# Stepwise replacements in an antibody Fv against a RAMA domain-containing protein

The target was a RAMA domain-containing protein from *Bradyrhizobium*.

Target sequence: MSNSITFNVTDPVLAMQVAELIARYEGKSTAPKAEQQPTEGNKPLVGITNGRRVEIPHGEQLWHNYLGTDLHATVENGMIRFEDKIYDSPSKAALVAGLTVNKSCNTPNGYKWWNVKRDGKWIPIEKLAE

Starting Fv, numbered sequentially along each chain: VH: EVKLEESGGGLVQPGGSMKLSCAASGFSIKNYYMDWVRQSPEKGLEWVAEIVNRNGKIAIHYAESVKGRFTVSRDDSKSSVYLQMNSLRAEDTGIYYCSGAVFFYWGQGTLVTVSA VL: QVVLTQSPGIMSASPGEKVTITCSASSSVSYIYWFQQKPGTSPKLWIYSTSDLASGVPARFRGSGSGTSYSLTISRMEAEDAATYYCQQISKNYVTFGGGTKLEIK

This is the structural model for those sequences.
């Protein structure tokens, strides 16, 4: 009720899995998505994946090669900019980006889908957990 | 800024031919679906054709109403898509739109009038 | 091929009224796109993947549905919402549009 994390998904099975993960997290410590709305610049993207916290600094570049197309995004004040638009989760940004290339794009797990550059290599953002 | 600009429309007699062009700017069309959609007062929006180049493999599909008469093609180096229309009929009259990235982008359209 | 039937074909709504436009598919589809078109302009993607609002679309719009039954809802009609709305399905080998719903402000 007071704690909510919302994902836009088209797959009802994935939607249930996300809801179960969110419910598991509400008993610990959650940052409501409303308090993460841009009120000030330079906030990192903070998320939970597989029960672990991921943090990505403001300004970081995200990348995915999808079916031969390089798709780029930027972390901006706790959110993700893809082209001229801002999205409040990695999965939502990934779905939008994927749908521009693949008319059958299924709701991707944005933490596995987006990559960030570390030590000269692109690695999935979920690998930054802890 | 992404822009799609259609050209090549005009007046043509039944049985005639016409080639439409669509030029993209602000993004590379490589590996994206590109589509032609037409619009008339009688039929509303009607999908015409799709073309995608996936890592050198081109896939094309046509609406049944245009198969055998229309040919879609692309030149990724010019960020351009083309629609060759042959054996034109009165019912092909309409505004022809170029659309890209699975209908996320649209041009302003070019008018094709097929009339004796 | 999947036929999309929109209802109503034309309607009027007063400012502040709730508006619902329906799109019925002749066989099950995975999702629907919605487009808004105003006279003299090209269609604009309004809702993608059944329920996701395209960029710049006001929050008063909502898309919903599954299978063969889909809808676009405006919670409170505004004058700028007067337009023609088209639903669309995307199949592997073809694409079809609904016949359109002309929404007028009263």

All structures and binding changes described here were predicted computationally, not measured in the lab.

## Step 1: VH N55D/VL Y48W

With VH N55D/VL Y48W, predicted binding deteriorated sharply versus the starting design, which remained the template. VL Tyr48, a framework residue, had rested against Val96 and Leu99 on a target helix, while VH Asn55 in CDR-H2 had only grazed target Leu67 and Gly68. The variant could not be placed reliably on the target. Tryptophan may have been too bulky beside the helix, although the new negative charge could also have contributed.

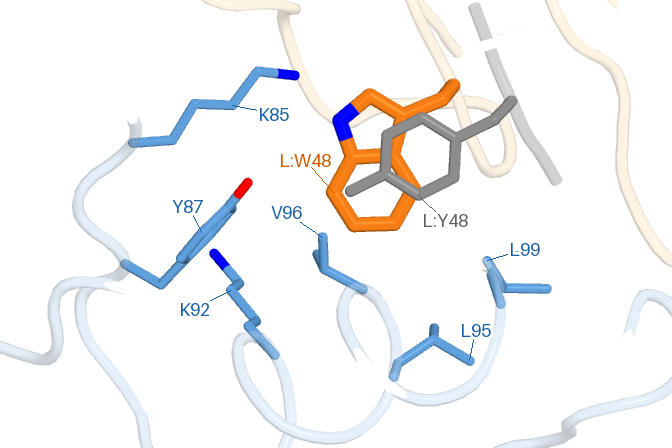
VL Y48W near target Leu95, Val96 and Leu99, with the old side chain gray, the new one orange and target residues blue. Only one of the repeated predictions is pictured each time, with dashes for its possible hydrogen bonds; a bond that most other predictions lack is treated as absent in the text.

## Step 2: VH N31D/VL Y33F

For VH N31D/VL Y33F, the predicted outcome was a large loss of affinity, and the template was kept. VH Asn31 in CDR-H1 had hydrogen-bonded to the backbone of target Gly68, and VL Tyr33 in CDR-L1 had brushed target Leu99. No dependable complex emerged. Aspartate lacks asparagine's side-chain hydrogen-bond donor, which might matter next to a backbone carbonyl, but its effect was not separated from removal of the tyrosine hydroxyl.

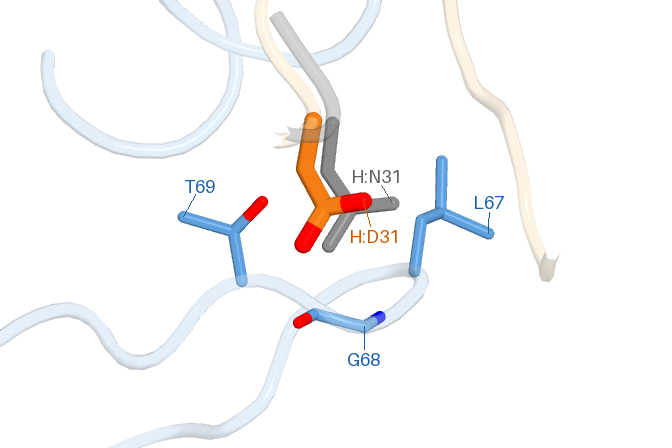
VH N31D, laid onto the template's pose near target Leu67, Gly68 and Thr69.

## Step 3: VH F104Y/VL D52N

The VH F104Y/VL D52N variant was predicted to perform far worse than the template and was dropped. VH Phe104 in CDR-H3 had covered Val96, Leu99 and Thr100 on the target helix, whereas VL Asp52 in CDR-L2 had scarcely reached target Leu95. The new binding geometry was uncertain. Burying a hydroxyl against this largely nonpolar patch could be costly, though this step alone could not assign the blame.

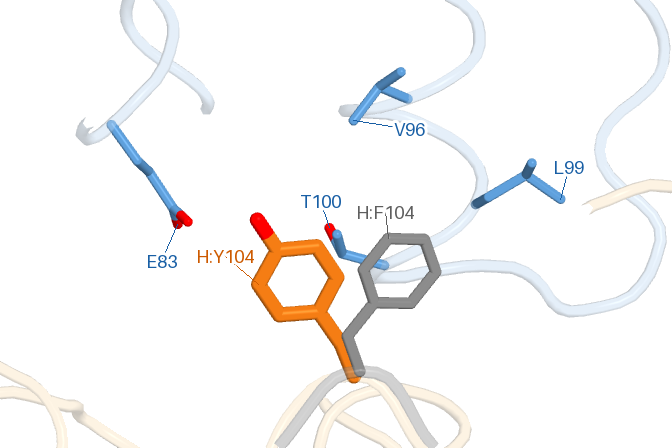
VH F104Y, laid onto the template's pose near target Val96, Leu99 and Thr100.

## Step 4: VH Y33F/E50N

After VH Y33F/E50N, the binder was expected to have much lower affinity than the template, so neither replacement was retained. VH Tyr33 in CDR-H1 had lain against target Val101 and Lys103, and VH Glu50 in CDR-H2 had formed a salt bridge with that lysine. The variant had no trustworthy pose. Removing the lysine's charge partner was a plausible cause, but the missing hydroxyl may also have mattered.

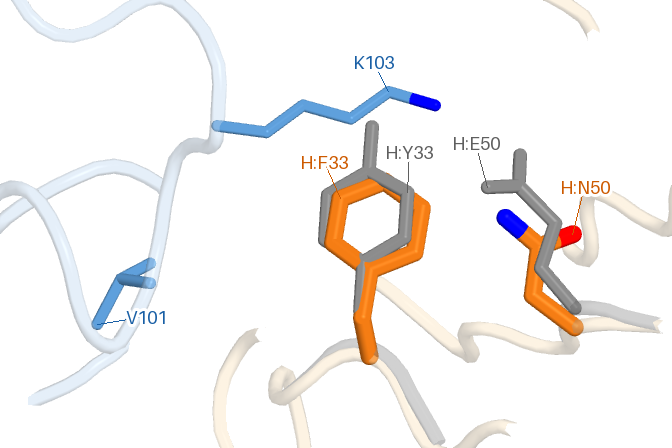
VH Y33F/E50N, laid onto the template's pose beside target Val101 and Lys103.

## Step 5: VH Y32R/A101G

With VH Y32R/A101G, predicted binding improved, and the variant became the template. In CDR-H1, VH Tyr32 had contacted target Thr69, Thr100 and Val101. Arginine still leaned on the latter two, and added a salt bridge to target Glu83 and a hydrogen bond to Thr100. Its long stem and charged tip appeared to suit a helix bordered by an acidic loop.

In CDR-H3, VH Gly101 only skimmed target Leu99 and Thr100, giving up alanine's packing against Thr100. Elsewhere, VH Val2 engaged target Asp84, and VH Arg54 shifted its packing from target Leu67 to Val101. Neither replacement was isolated here.

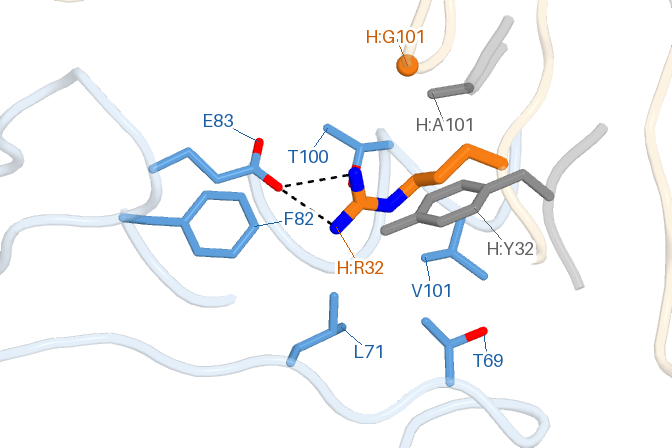
VH Y32R/A101G near target Thr69, Glu83, Thr100 and Val101.

## Step 6: VL S30G/D52N

For VL S30G/D52N, the predicted outcome was a gain of affinity, and both replacements entered the template. VL position 30 in CDR-L1 had no persistent target contact before or after, and VL Asn52 grazed target Leu95 as aspartate had. VH Arg32 lost its hydrogen bond to target Thr100, so the contacts did not explain the gain. Tolerance of VL D52N here did suggest that VH F104Y had caused the trouble in step 3.

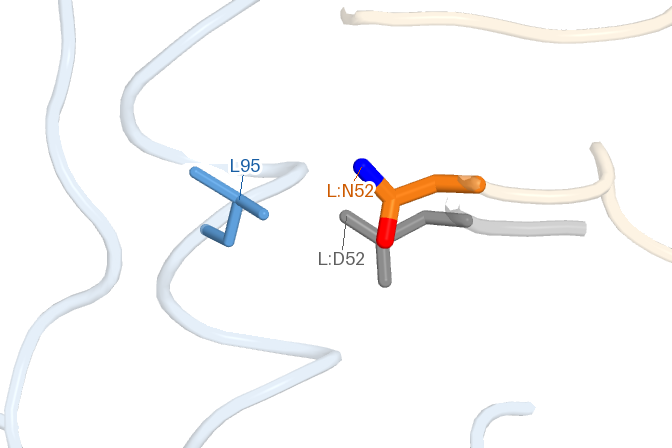
VL D52N beside target Leu95.

## Step 7: VH V102A/VL K92D

The VH V102A/VL K92D variant was predicted to perform worse than the template and was set aside. Alanine at VH position 102 in CDR-H3 still touched target Lys103, but VL position 92 in CDR-L3 lost its backbone hydrogen bond to that lysine. Despite new CDR-H1 contacts, some packing against target Thr100 and Val101 disappeared. Either the smaller side chain or the charge reversal may have shifted the binder's loops.

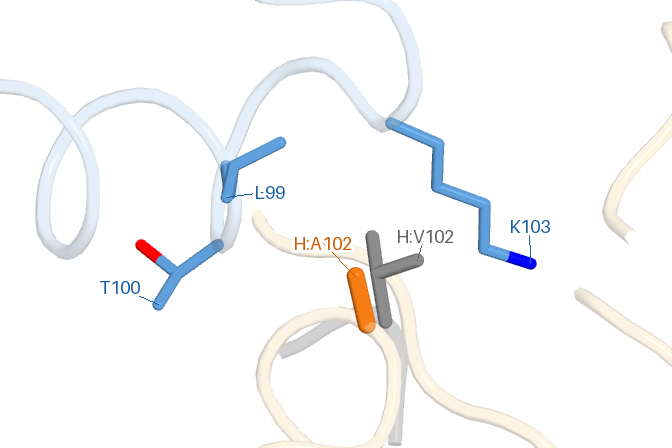
VH V102A near target Leu99, Thr100 and Lys103.

## Step 8: VL Y31R/S55G

After VL Y31R/S55G, the binder was expected to lose affinity, and the template stood. VL Tyr31 in CDR-L1 had hydrogen-bonded to the backbone of target Lys103; arginine bonded instead to target Asn106 and the Cys105 backbone. VL Ser55 in CDR-L2 had nestled against Lys85 and Tyr87 on a target strand, while glycine hardly reached Lys85. The new bonds apparently did not compensate for the contacts surrendered.

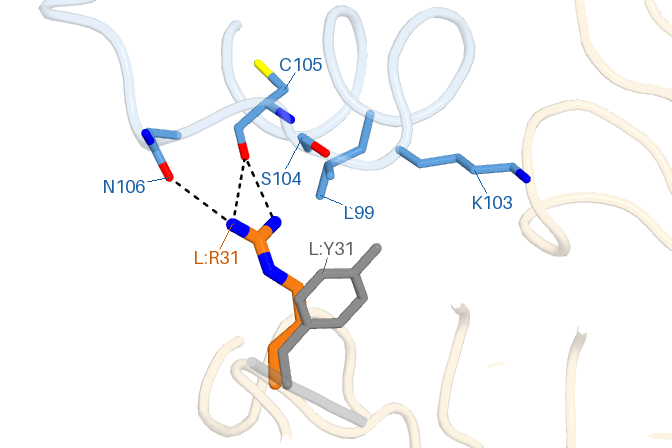
VL Y31R near target Lys103, Cys105 and Asn106.

## Step 9: VL S55D/I90P

With VL S55D/I90P, predicted binding deteriorated versus the template, and the pair was discarded. VL Asp55 touched target Lys85 without forming a salt bridge and lost serine's contact with Tyr87. In CDR-L3, VL Pro90 traded isoleucine's packing against target Lys103 for a backbone hydrogen bond. VL Tyr48 also let go of target Leu99. The lost packing may have outweighed the contacts gained by VH.

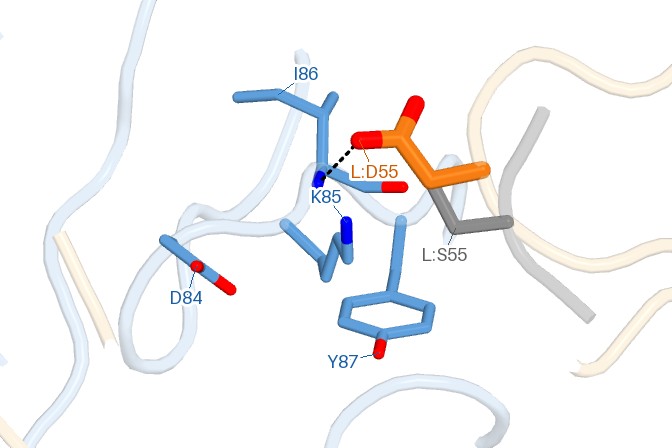
VL S55D beside target Lys85, Ile86 and Tyr87.

## Step 10: VH G101A

For VH G101A, the predicted outcome was a gain of affinity, making this the new template. Restoring alanine turned glycine's glancing contact into packing against target Thr100. VH Arg32 gained a hydrogen bond to that threonine's backbone, although VH Tyr105 stopped leaning on it. The methyl group probably filled a small gap. This reversal also suggested that arginine, rather than glycine, had driven the gain in step 5.

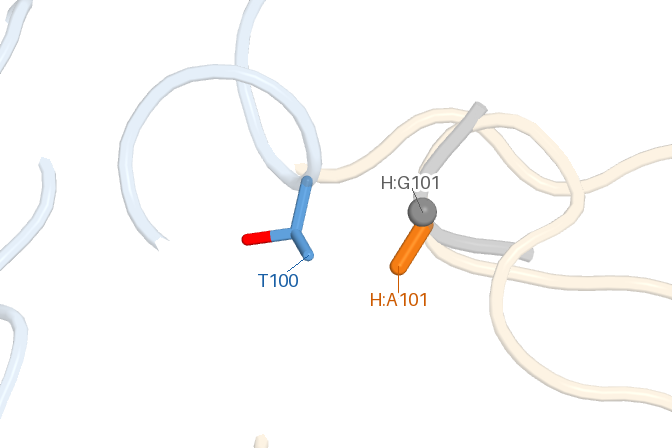
VH G101A beside target Thr100.

## Step 11: VH Y33H/VL I90Y

The VH Y33H/VL I90Y variant was predicted to perform far worse than the template and was rejected. Unlike tyrosine, VH His33 missed target Lys103 and only brushed Val101. VL Tyr90 contacted the lysine as isoleucine had, but hydrogen bonds from VL Lys92 to target Lys103 and from VH Arg32 to target Thr100 vanished. The smaller VH ring may have left a gap, or the larger VL residue may have crowded its neighbors.

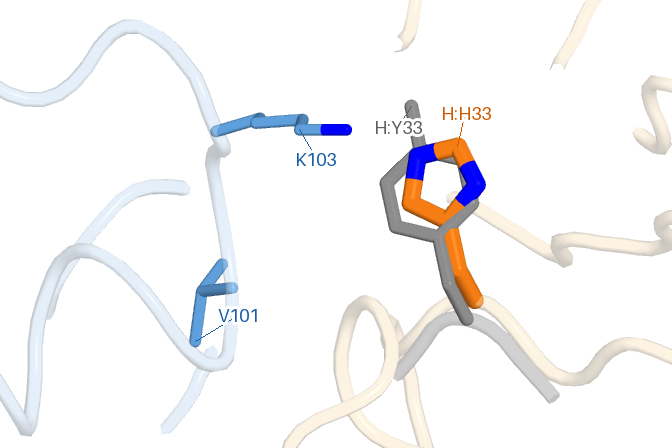
VH Y33H beside target Val101 and Lys103.

## Step 12: VH A101L/VL Y48M

After VH A101L/VL Y48M, the binder was expected to show a large loss of affinity, leaving the template unchanged. VH Ala101 had fitted against target Thr100, and VL Tyr48 had spanned target Leu95, Val96 and Leu99. The variant's placement was unreliable. Leucine may have overfilled a small space, or flexible methionine may have been a poor substitute for a flat ring.

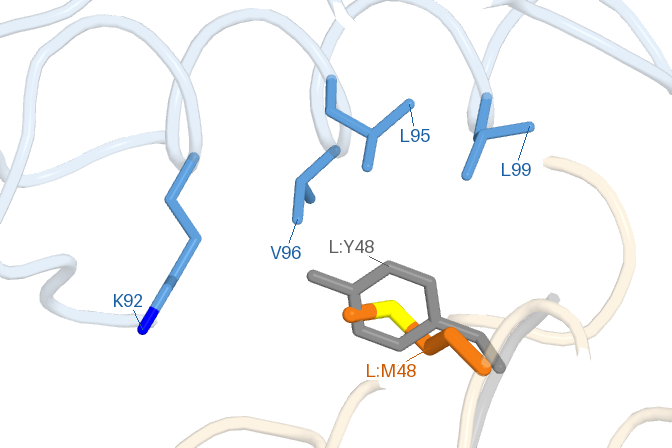
VL Y48M, laid onto the template's pose near target Leu95, Val96 and Leu99.

## Step 13: VH Y33E

With VH Y33E alone, predicted binding deteriorated sharply, so the template kept its tyrosine. Glutamate formed a salt bridge with target Lys103 but gave up the ring's packing against that lysine and target Val101. Since VH Glu50 already supplied a countercharge, aromatic surface seemed more valuable here than another acid.

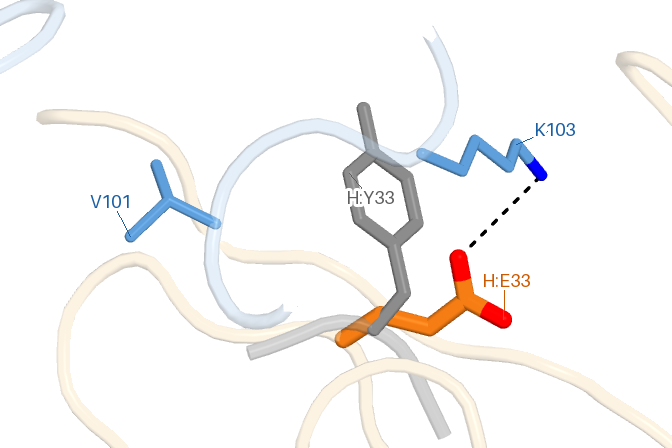
VH Y33E beside target Val101 and Lys103.

## Step 14: VH F104S/VL S55Y

For VH F104S/VL S55Y, the predicted outcome was a large loss of affinity, and neither replacement went forward. In the template, VH Phe104 covered the target helix, while VL Ser55 touched target Lys85 and Tyr87 and hydrogen-bonded to the Ile86 backbone. No convincing complex was obtained. Losing the nonpolar VH ring, forcing a bulky VL residue against the strand, or both could have been responsible.

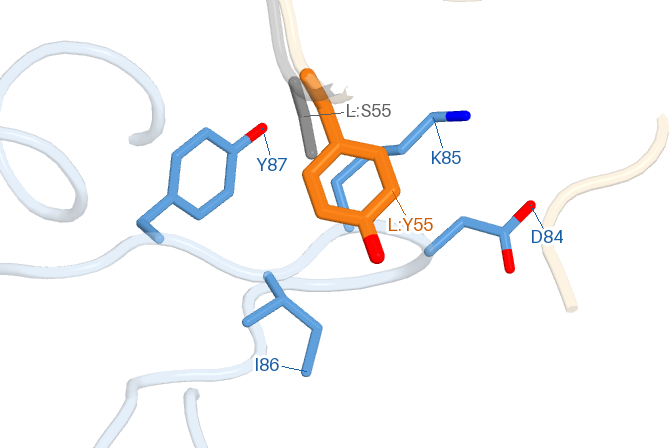
VL S55Y, laid onto the template's pose near target Lys85, Ile86 and Tyr87.

## Step 15: VH R32F/A101S

The VH R32F/A101S variant was predicted to perform far worse than the template and was not adopted. Its contacts could not be assigned reliably. Phenylalanine could not have reproduced the salt bridge from VH Arg32 to target Glu83, and serine added a hydroxyl where VH Ala101 had met target Thr100. Because the starting design had docked with an aromatic residue at VH position 32, serine may have shared the blame.

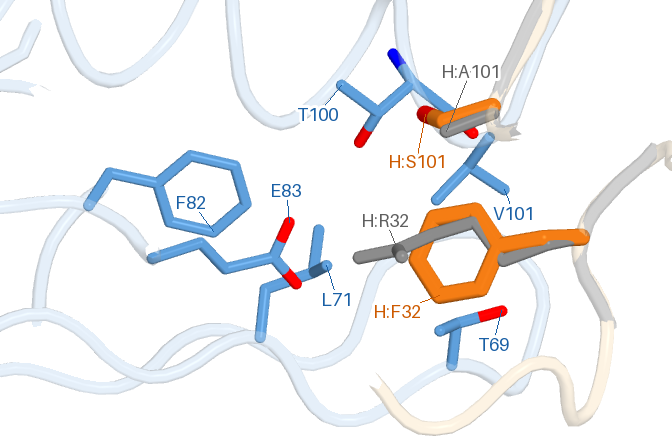
VH R32F/A101S, laid onto the template's pose near target Glu83, Thr100 and Val101.

## The resulting design

The best design was the template from step 10, carrying VH Y32R and VL S30G/D52N. Its interface was modelled with confidence, and its predicted binding was far better than at the start.

Final Fv: VH: EVKLEESGGGLVQPGGSMKLSCAASGFSIKNRYMDWVRQSPEKGLEWVAEIVNRNGKIAIHYAESVKGRFTVSRDDSKSSVYLQMNSLRAEDTGIYYCSGAVFFYWGQGTLVTVSA VL: QVVLTQSPGIMSASPGEKVTITCSASSSVGYIYWFQQKPGTSPKLWIYSTSNLASGVPARFRGSGSGTSYSLTISRMEAEDAATYYCQQISKNYVTFGGGTKLEIK

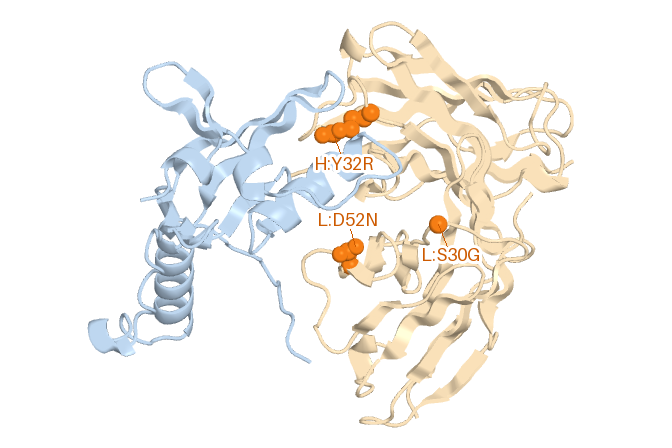
The final complex, with the target pale blue, the binder pale orange and side chains that differ from the start as orange spheres.

## What this target wanted from a binder

Along the target helix from Leu95 to Val101, the predictions favored aromatic cover from VH Phe104 and VL Tyr48, with a small methyl group from VH Ala101. They favored a long, positive side chain, VH Arg32, reaching target Glu83, and a small polar one, VL Ser55, beside the target strand. Target Lys103 was best accommodated by the charge of VH Glu50, packing from VH Tyr33, VH Val102 and VL Ile90, and backbone hydrogen bonds from CDR-L3.

The clearest changes to avoid were glutamate at VH position 33 and glycine at VH position 101. Paired replacements argued more tentatively against added polarity at VH position 104, bulk at VH position 101 or VL position 55, and removal of either salt bridge. A new polar contact was generally a poor trade when it came at the cost of existing packing.